A nanobody against a FeoA-like protein

The starting design is a 118-residue nanobody that lays its CDR3 loop along a strand of the target, a ferrous iron transporter FeoA-like domain-containing protein from unclassified Lachnospiraceae (possibly one domain of it).

Target: MEEMGKKTVSLDRLKPGEKGWIKELLLEERTGRKLEDMGFQRGRPVECAYQSPWGDPAAYYVMGALVAIRRGEAGRIQVEIESGMENGVK

Starting nanobody: EVQLQESGGGLVQAGGSLRLSCAASGSLSSYLLHGWYRQAPGKQREVVAVISSGGGTNYVDSVKGRFTISRDNAKNTVYLQMNSLKPEDTAVYYCNVIPPGPISVAEWGKGTLVTVSS

The predicted pose of the binder on its target:
């Protein structure tokens, strides 16, 4: 089985400098709408700009804004990444 | 909300040093993250250094070992010490703060120009 291609991970799994594309928001309606208004929509690029040492919170660049998101919310955002970019799953 | 004012930019020769300051109109201790970002002509704004409320720091690889971010909460000021400057460091440097909360948008300063000549 080849590992080349794209895979889906939650946003909180992106490390600083890693990029992906928003796939789906699995959040309550009000929170999901807030994020969509900030540019978290299917197909939009997202990049992790900063992650605290324990992975919570982290800040993400999307559509010209820098948005900090706590792990609970970030863990409910699905992103597609290129296979091989995610290597710190331990 | 807080107002941020950067200072310390200017023209410097390659190999030189600059120290940028970002003075805040209010208490920095109430913010989650404080950072320096830069935007070179024709490029997207990129992270340079971030310091958290707990003191943890992070740097983009191209500046590690050369730049140091620090914070003085008593003066409500965040600093970026830039050593061993290269022409590639030429950019407008912006500081920002990020409020606490589950989802928060950064508040930005107006920027200060750093030009590194060869």
């Amino acid at each position: 089985m080849e590992e080349m291609g794209k895979k889906t991970v939650s946003l909180d799994r992106l490390k600083p400098g890693e990029k992906g594309w928003i796939k789906e928001l699995l959040l309550e309606e009000r929170t999901g709408r807030k994020l969509e208004d900030m540019g978290f929509q299917r197909g939009r690029p997202v990049e992790c700009a900063y992650q605290s040492p324990w992975g919570d919170p982290a800040a993400y660049y999307v559509m010209g804004a820098l948005v900090a998101i706590r792990r609970g919310e970030a863990g409910r955002i699905q992103v597609e990444i290129e296979s091989g970019m995610e290597n710190g799953v331990k | 909300e807080v107002q941020l004012q950067e200072s310390g930019g200017g023209l410097v020769q390659a190999g030189g040093s600059l120290r940028l300051s970002c003075a805040a109109s209010g208490s920095l201790s109430s913010y989650l993250l404080h950072g320096w970002y830069r935007q070179a002509p024709g490029k997207q704004r990129e992270v340079v250094a971030v310091i958290s409320s707990g003191g943890g720091t992070n740097y983009v690889d191209s500046v590690k070992g050369r730049f140091t971010i620090s914070r003085d909460n008593a003066k409500n000021t965040v600093y970026l010490q830039m050593n061993s400057l290269k022409p590639e460091d030429t950019a407008v440097y912006y500081c920002n703060v990020i409020p606490p909360g589950p989802i928060s948008v950064a508040e930005w300063g107006k920027g200060t120009l750093v030009t590194v000549s060869s």

Numbering runs sequentially along each chain, not by an antibody scheme. In CDR3, the backbones of P102, S104 and A106 hydrogen-bond to those of target R70, A68 and L66. Binder I103 lies against target K34, L35, M38 and E73, while I98 meets target A68. Binder L33, V50 and N58 gather around target Y50, L32 touches target P57, and framework residues Y37 and W108 contact target L66.

All structures and outcomes here come from computational prediction, and real binding may differ. Mutations always refer to the nanobody, and each trial is made on, and compared with, the running best.

Trial 1. What does V105->I do in CDR3? Result: Predicted binding is essentially unchanged. Both side chains rest against target M38, so the extra carbon seems to add little. Valine stays.

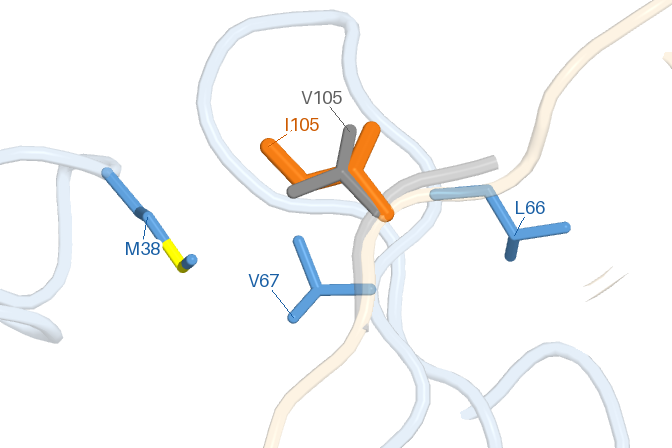
V105->I near target M38, L66 and V67, with the old side chain gray, the new one orange and target residues blue. Here and below, any dashes link polar atoms that lie close in one sampled model; only those that persist from model to model count as bonds in the text.

Trial 2. What is the effect of S104->V in CDR3? Result: The variant is expected to be a much weaker binder. S104 pairs its backbone with target A68, and with valine no reliable placement emerges. Valine could make the same backbone bond, so its branched side chain may be too bulky here. Serine stays.

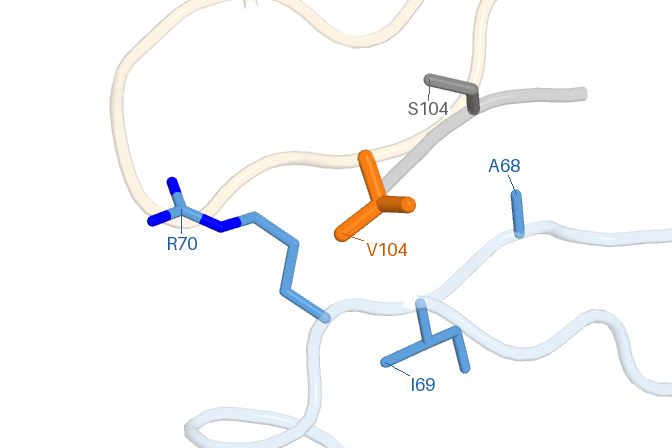
S104->V beside target A68, I69 and R70.

Trial 3. How does S52->R/S104->N, in CDR2 and CDR3, fare? Result: The pair is predicted to impair binding and is dropped. Binder S52 has no stable contact to lose, whereas S104 sits in the pairing with target A68. Asparagine may crowd that pairing, but the variant's placement is uncertain and arginine could also be responsible.

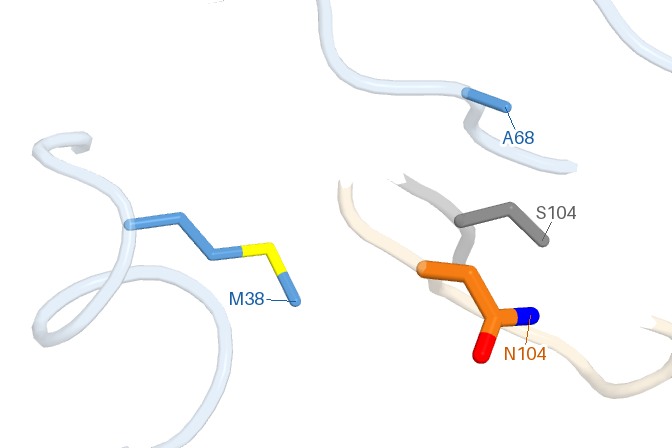
S104->N with target M38 and A68.

Trial 4. What about L33->Y/S104->V, in CDR1 and CDR3? Result: The predicted effect is strongly negative, and both are discarded. An aromatic ring replaces the leucine against target Y50, and the complex cannot be modelled with confidence. S104->V does comparable harm alone, so little can be said about the tyrosine.

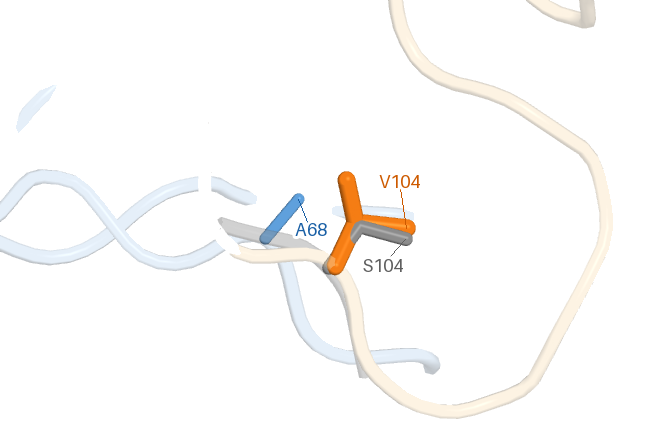
S104->V next to target A68.

Trial 5. What follows from G56->S/I98->K/P102->T, in CDR2 and CDR3? Result: The set is expected to hurt badly and is not kept. Binder G56 has no lasting contact, but I98 covers target A68, and P102 meets target R70 and E73. Lysine may bring a charge into a nonpolar spot, though without a dependable structure no single mutation can be blamed.

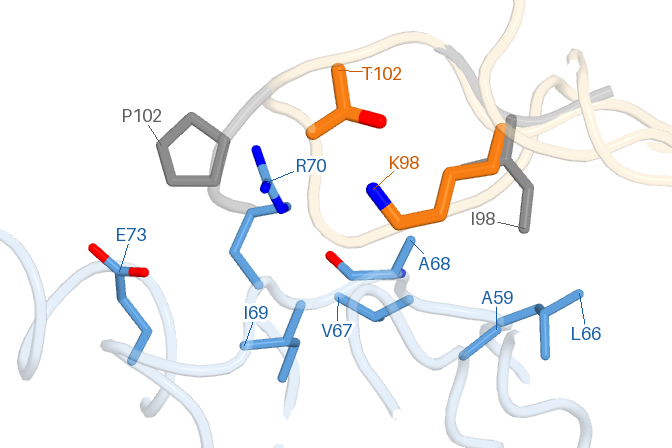
I98->K/P102->T laid onto the earlier design's pose, near target A68, R70 and E73.

Trial 6. How does L33->I/S104->G/V105->Q compare? Result: It is expected to be a weaker binder and is set aside. The original residues meet target Y50, A68 and M38 respectively, while the variant's position is unclear. Glycine cannot crowd the site, but its flexibility might loosen the CDR3 strand. The other mutations may contribute too.

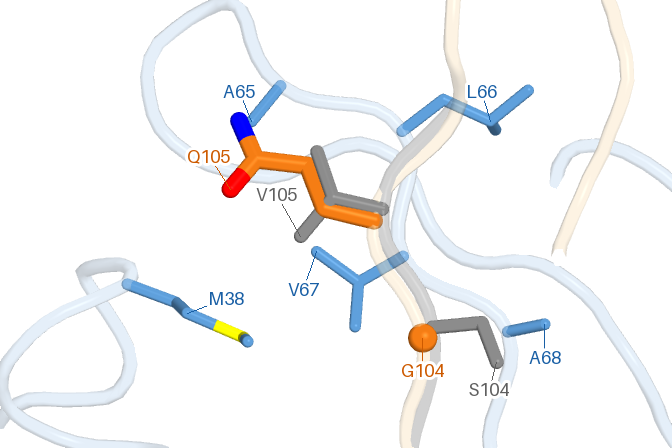
S104->G/V105->Q near target M38, A65 and A68.

Trial 7. What does N58->S do in CDR2? Result: It is predicted to improve binding. Serine retains the contact with target Y50 and adds target P53, suggesting that a shorter side chain lets CDR2 settle closer to that loop. This design becomes the running best.

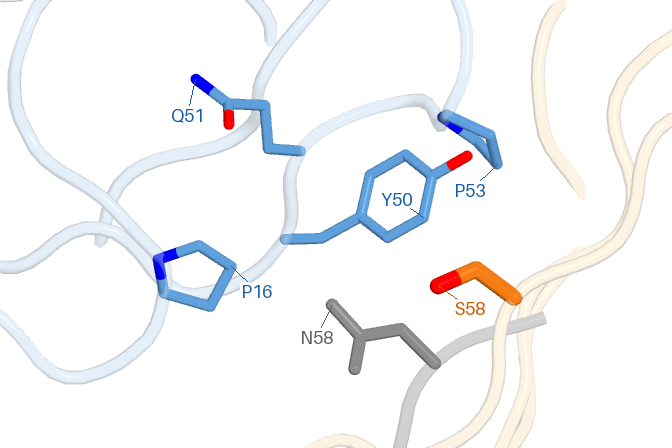
N58->S with target Y50, Q51 and P53.

Trial 8. What is the effect of L32->Y/S58->N/G101->L, one in each CDR? Result: The combination is predicted to impair binding severely and is dropped. It undoes the favorable serine, enlarges the leucine touching target P57 and adds bulk at a glycine that grazes target R70. Crowding is plausible, but no trustworthy structure is available to show it.

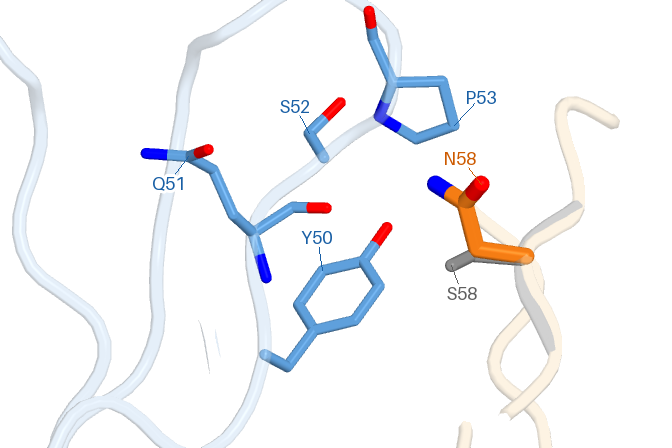
S58->N laid onto the earlier design's pose, near target Y50 and P53.

Trial 9. How does P102->H/V105->Q fare in CDR3? Result: The pair is expected to help. Histidine preserves the backbone bond to target R70, lies against that residue and adds a hydrogen bond to target E73, a natural partner for its ring. Glutamine trades target M38 for target A65. Their shares cannot be separated, and both enter the running best.

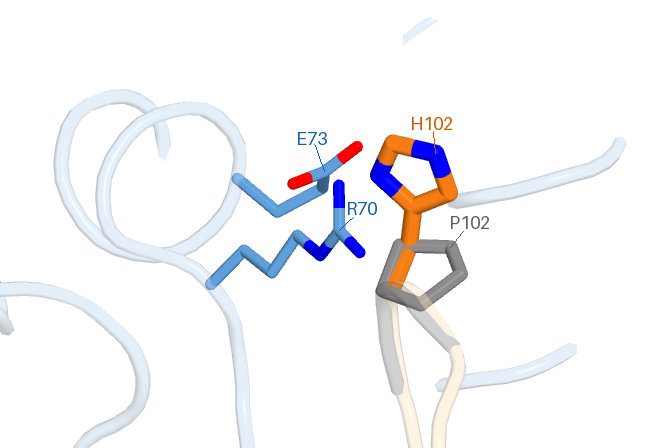
P102->H with target R70 and E73.

Trial 10. What follows from G56->R/P99->A/H102->P, in CDR2 and CDR3? Result: The predicted effect is positive, giving a new running best. Glycine only brushes target W54, but arginine rests against it, as suits a flat, charged group beside an aromatic ring. Binder S58 also reaches target W54, and framework Q44 gains target Y61, while L33 leaves target Y50. Position 99 has no stable contact in either form. Proline still meets target R70 and E73, so the histidine's hydrogen bond appears dispensable. The W54 contacts may explain the gain, but no mutation is isolated.

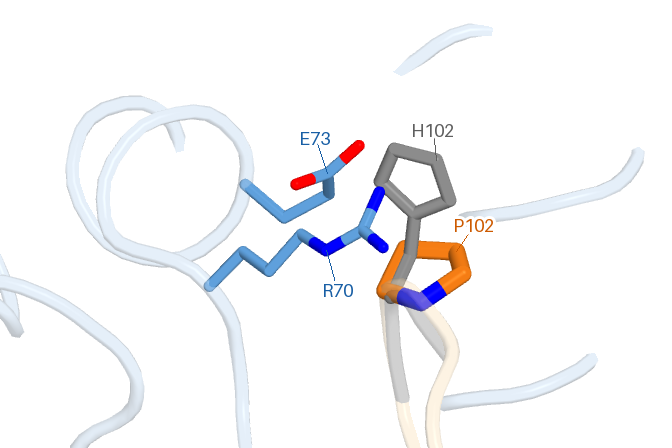
H102->P with target R70 and E73.

Trial 11. What about S52->T/S104->E? Result: This variant is expected to be a far weaker binder, with no reliable placement, and is discarded. Binder S52 by now touches target W54, and threonine adds a methyl group there. Glutamate brings length and charge to the pairing with target A68, which earlier trials make the likelier cause.

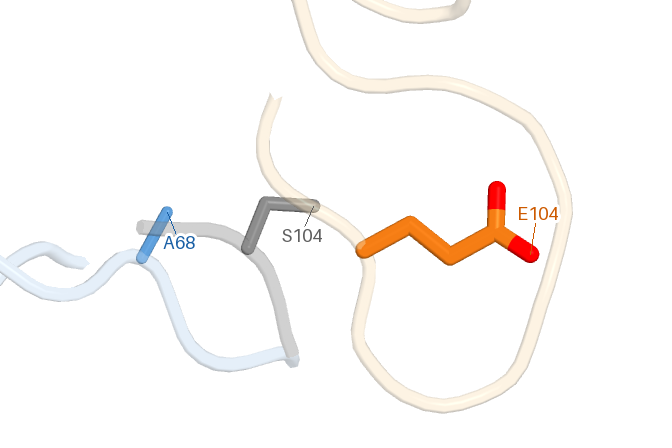
S104->E beside target A68.

Trial 12. How does S52->W/R56->A/P102->E compare? Result: It is expected to hurt greatly and is not kept. Tryptophan spreads over target Y50, Q51, S52 and P53, but neither it nor alanine holds target W54. Glutamate retains proline's contacts, though it puts a negative charge near target E73. Binder I98, I103 and Q105 gain contacts, while L33 loses target P57, and Q44 and R45 lose target Y61. The bulky ring may shift the whole nanobody.

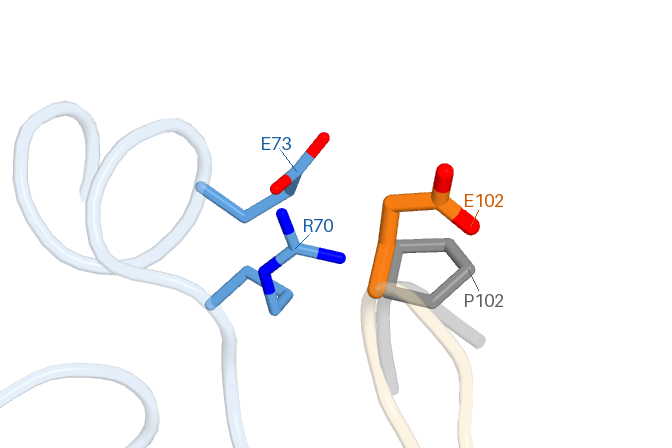
P102->E with target R70 and E73.

Trial 13. What does V50->E do in CDR2? Result: The predicted effect is strongly negative, so valine stays. It sits against the ring of target Y50, and with glutamate the model finds no convincing arrangement. Burying a charge at this hydrophobic contact is probably costly.

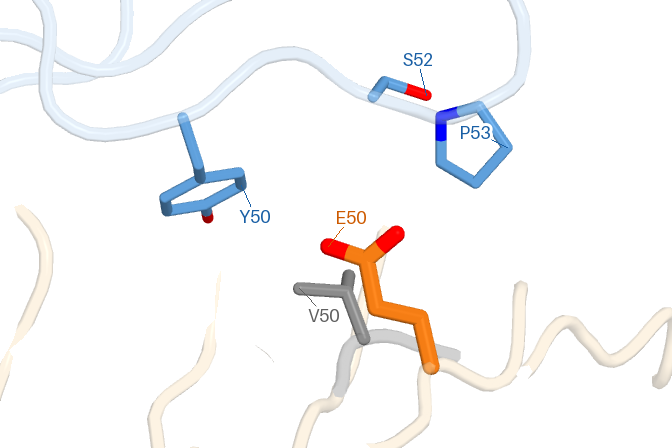
V50->E near target Y50, S52 and P53.

Trial 14. What is the effect of L33->N/S58->A? Result: The pair is predicted to impair binding sharply and is dropped. Polar asparagine hardly reaches target P57, which leucine covers, and alanine keeps target P53 but loses W54. Binder L32 also leaves target P57 and Q44 leaves target Y61, although Y37 gains target Y50. A looser hold on the target loop is a plausible cause, with either mutation implicated.

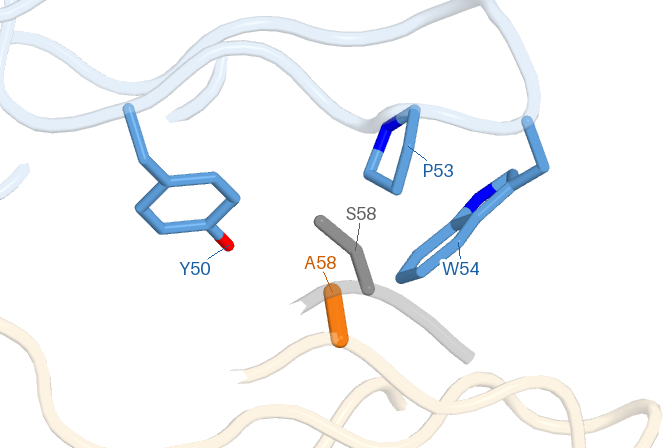
S58->A with target Y50, P53 and W54.

Trial 15. How does S104->L fare? Result: It is expected to hurt considerably, and serine stays. The backbone pairing with target A68 gives way to an uncertain placement. Leucine fails alone, as valine does, supporting the inference that this position has little room.

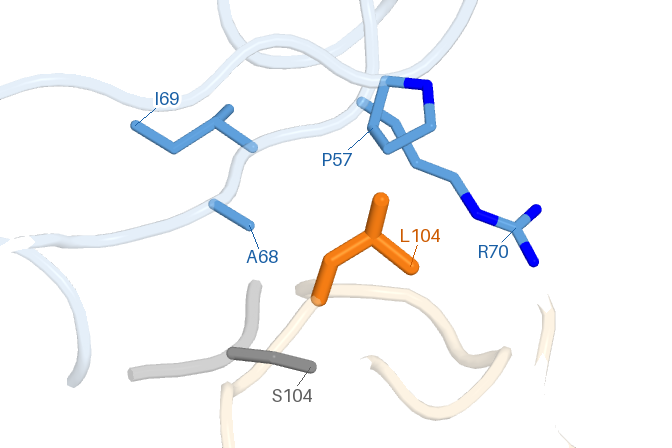
S104->L near target P57, A68, I69 and R70.

Trial 16. What follows from S52->W/T57->F/G101->Q? Result: The variant is expected to be a much weaker binder and is set aside. Tryptophan spans target Y50 through W54, phenylalanine loses threonine's faint contact with W54, and glutamine, like glycine, only skims target R70. Binder I103 gains target E73, but L33, Q44 and S58 lose target P57, Y61 and W54 respectively. As in trial 12, tryptophan may gain contacts at other residues' expense, though it is never tested alone.

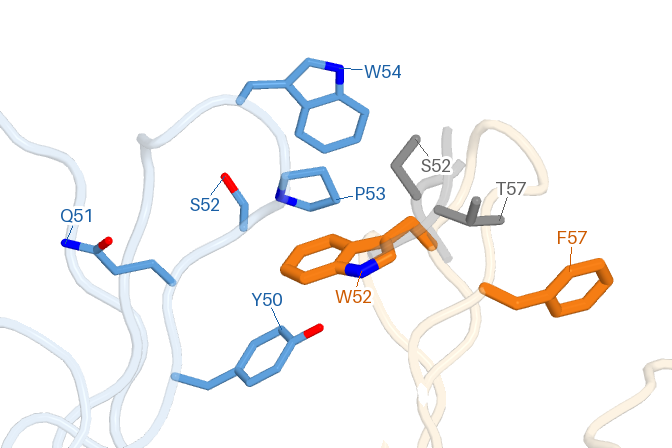
S52->W/T57->F with target Y50, P53 and W54.

The best design overall comes from trial 10 and differs from the start by G56->R/N58->S/P99->A/V105->Q. It is expected to be a much stronger binder than the starting nanobody, and its interface is modelled with confidence.

Final nanobody: EVQLQESGGGLVQAGGSLRLSCAASGSLSSYLLHGWYRQAPGKQREVVAVISSGGRTSYVDSVKGRFTISRDNAKNTVYLQMNSLKPEDTAVYYCNVIAPGPISQAEWGKGTLVTVSS

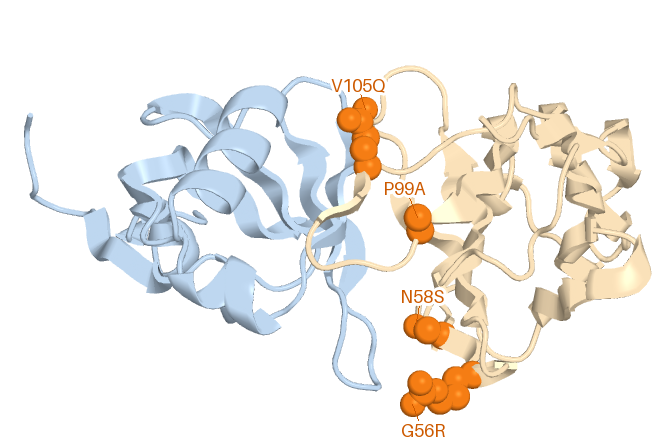
The final complex, with the target pale blue, the binder pale orange and side chains that differ from the start as orange spheres.

For this target, the predictions favor a CDR3 whose backbone at 102, 104 and 106 pairs with target R70, A68 and L66, with serine at 104 and proline or histidine at 102. Hydrophobic binder residues flank that pairing: I98 on target A68, I103 against the target helix, and Y37 and W108 on target L66. Position 105 is more permissive, accommodating valine, isoleucine or glutamine.

Around target Y50 to P57, the favored binder has nonpolar L32, L33 and V50, small serines at 52 and 58, and R56 against target W54. Framework Q44 and R45 add contacts to target Y61, and Q44 hydrogen-bonds to target E47. The predictions argue most clearly against larger side chains at binder 104 and glutamate at binder 50. Less certainly, they also disfavor bulk at 52, a charge at 98 and a polar residue at 33.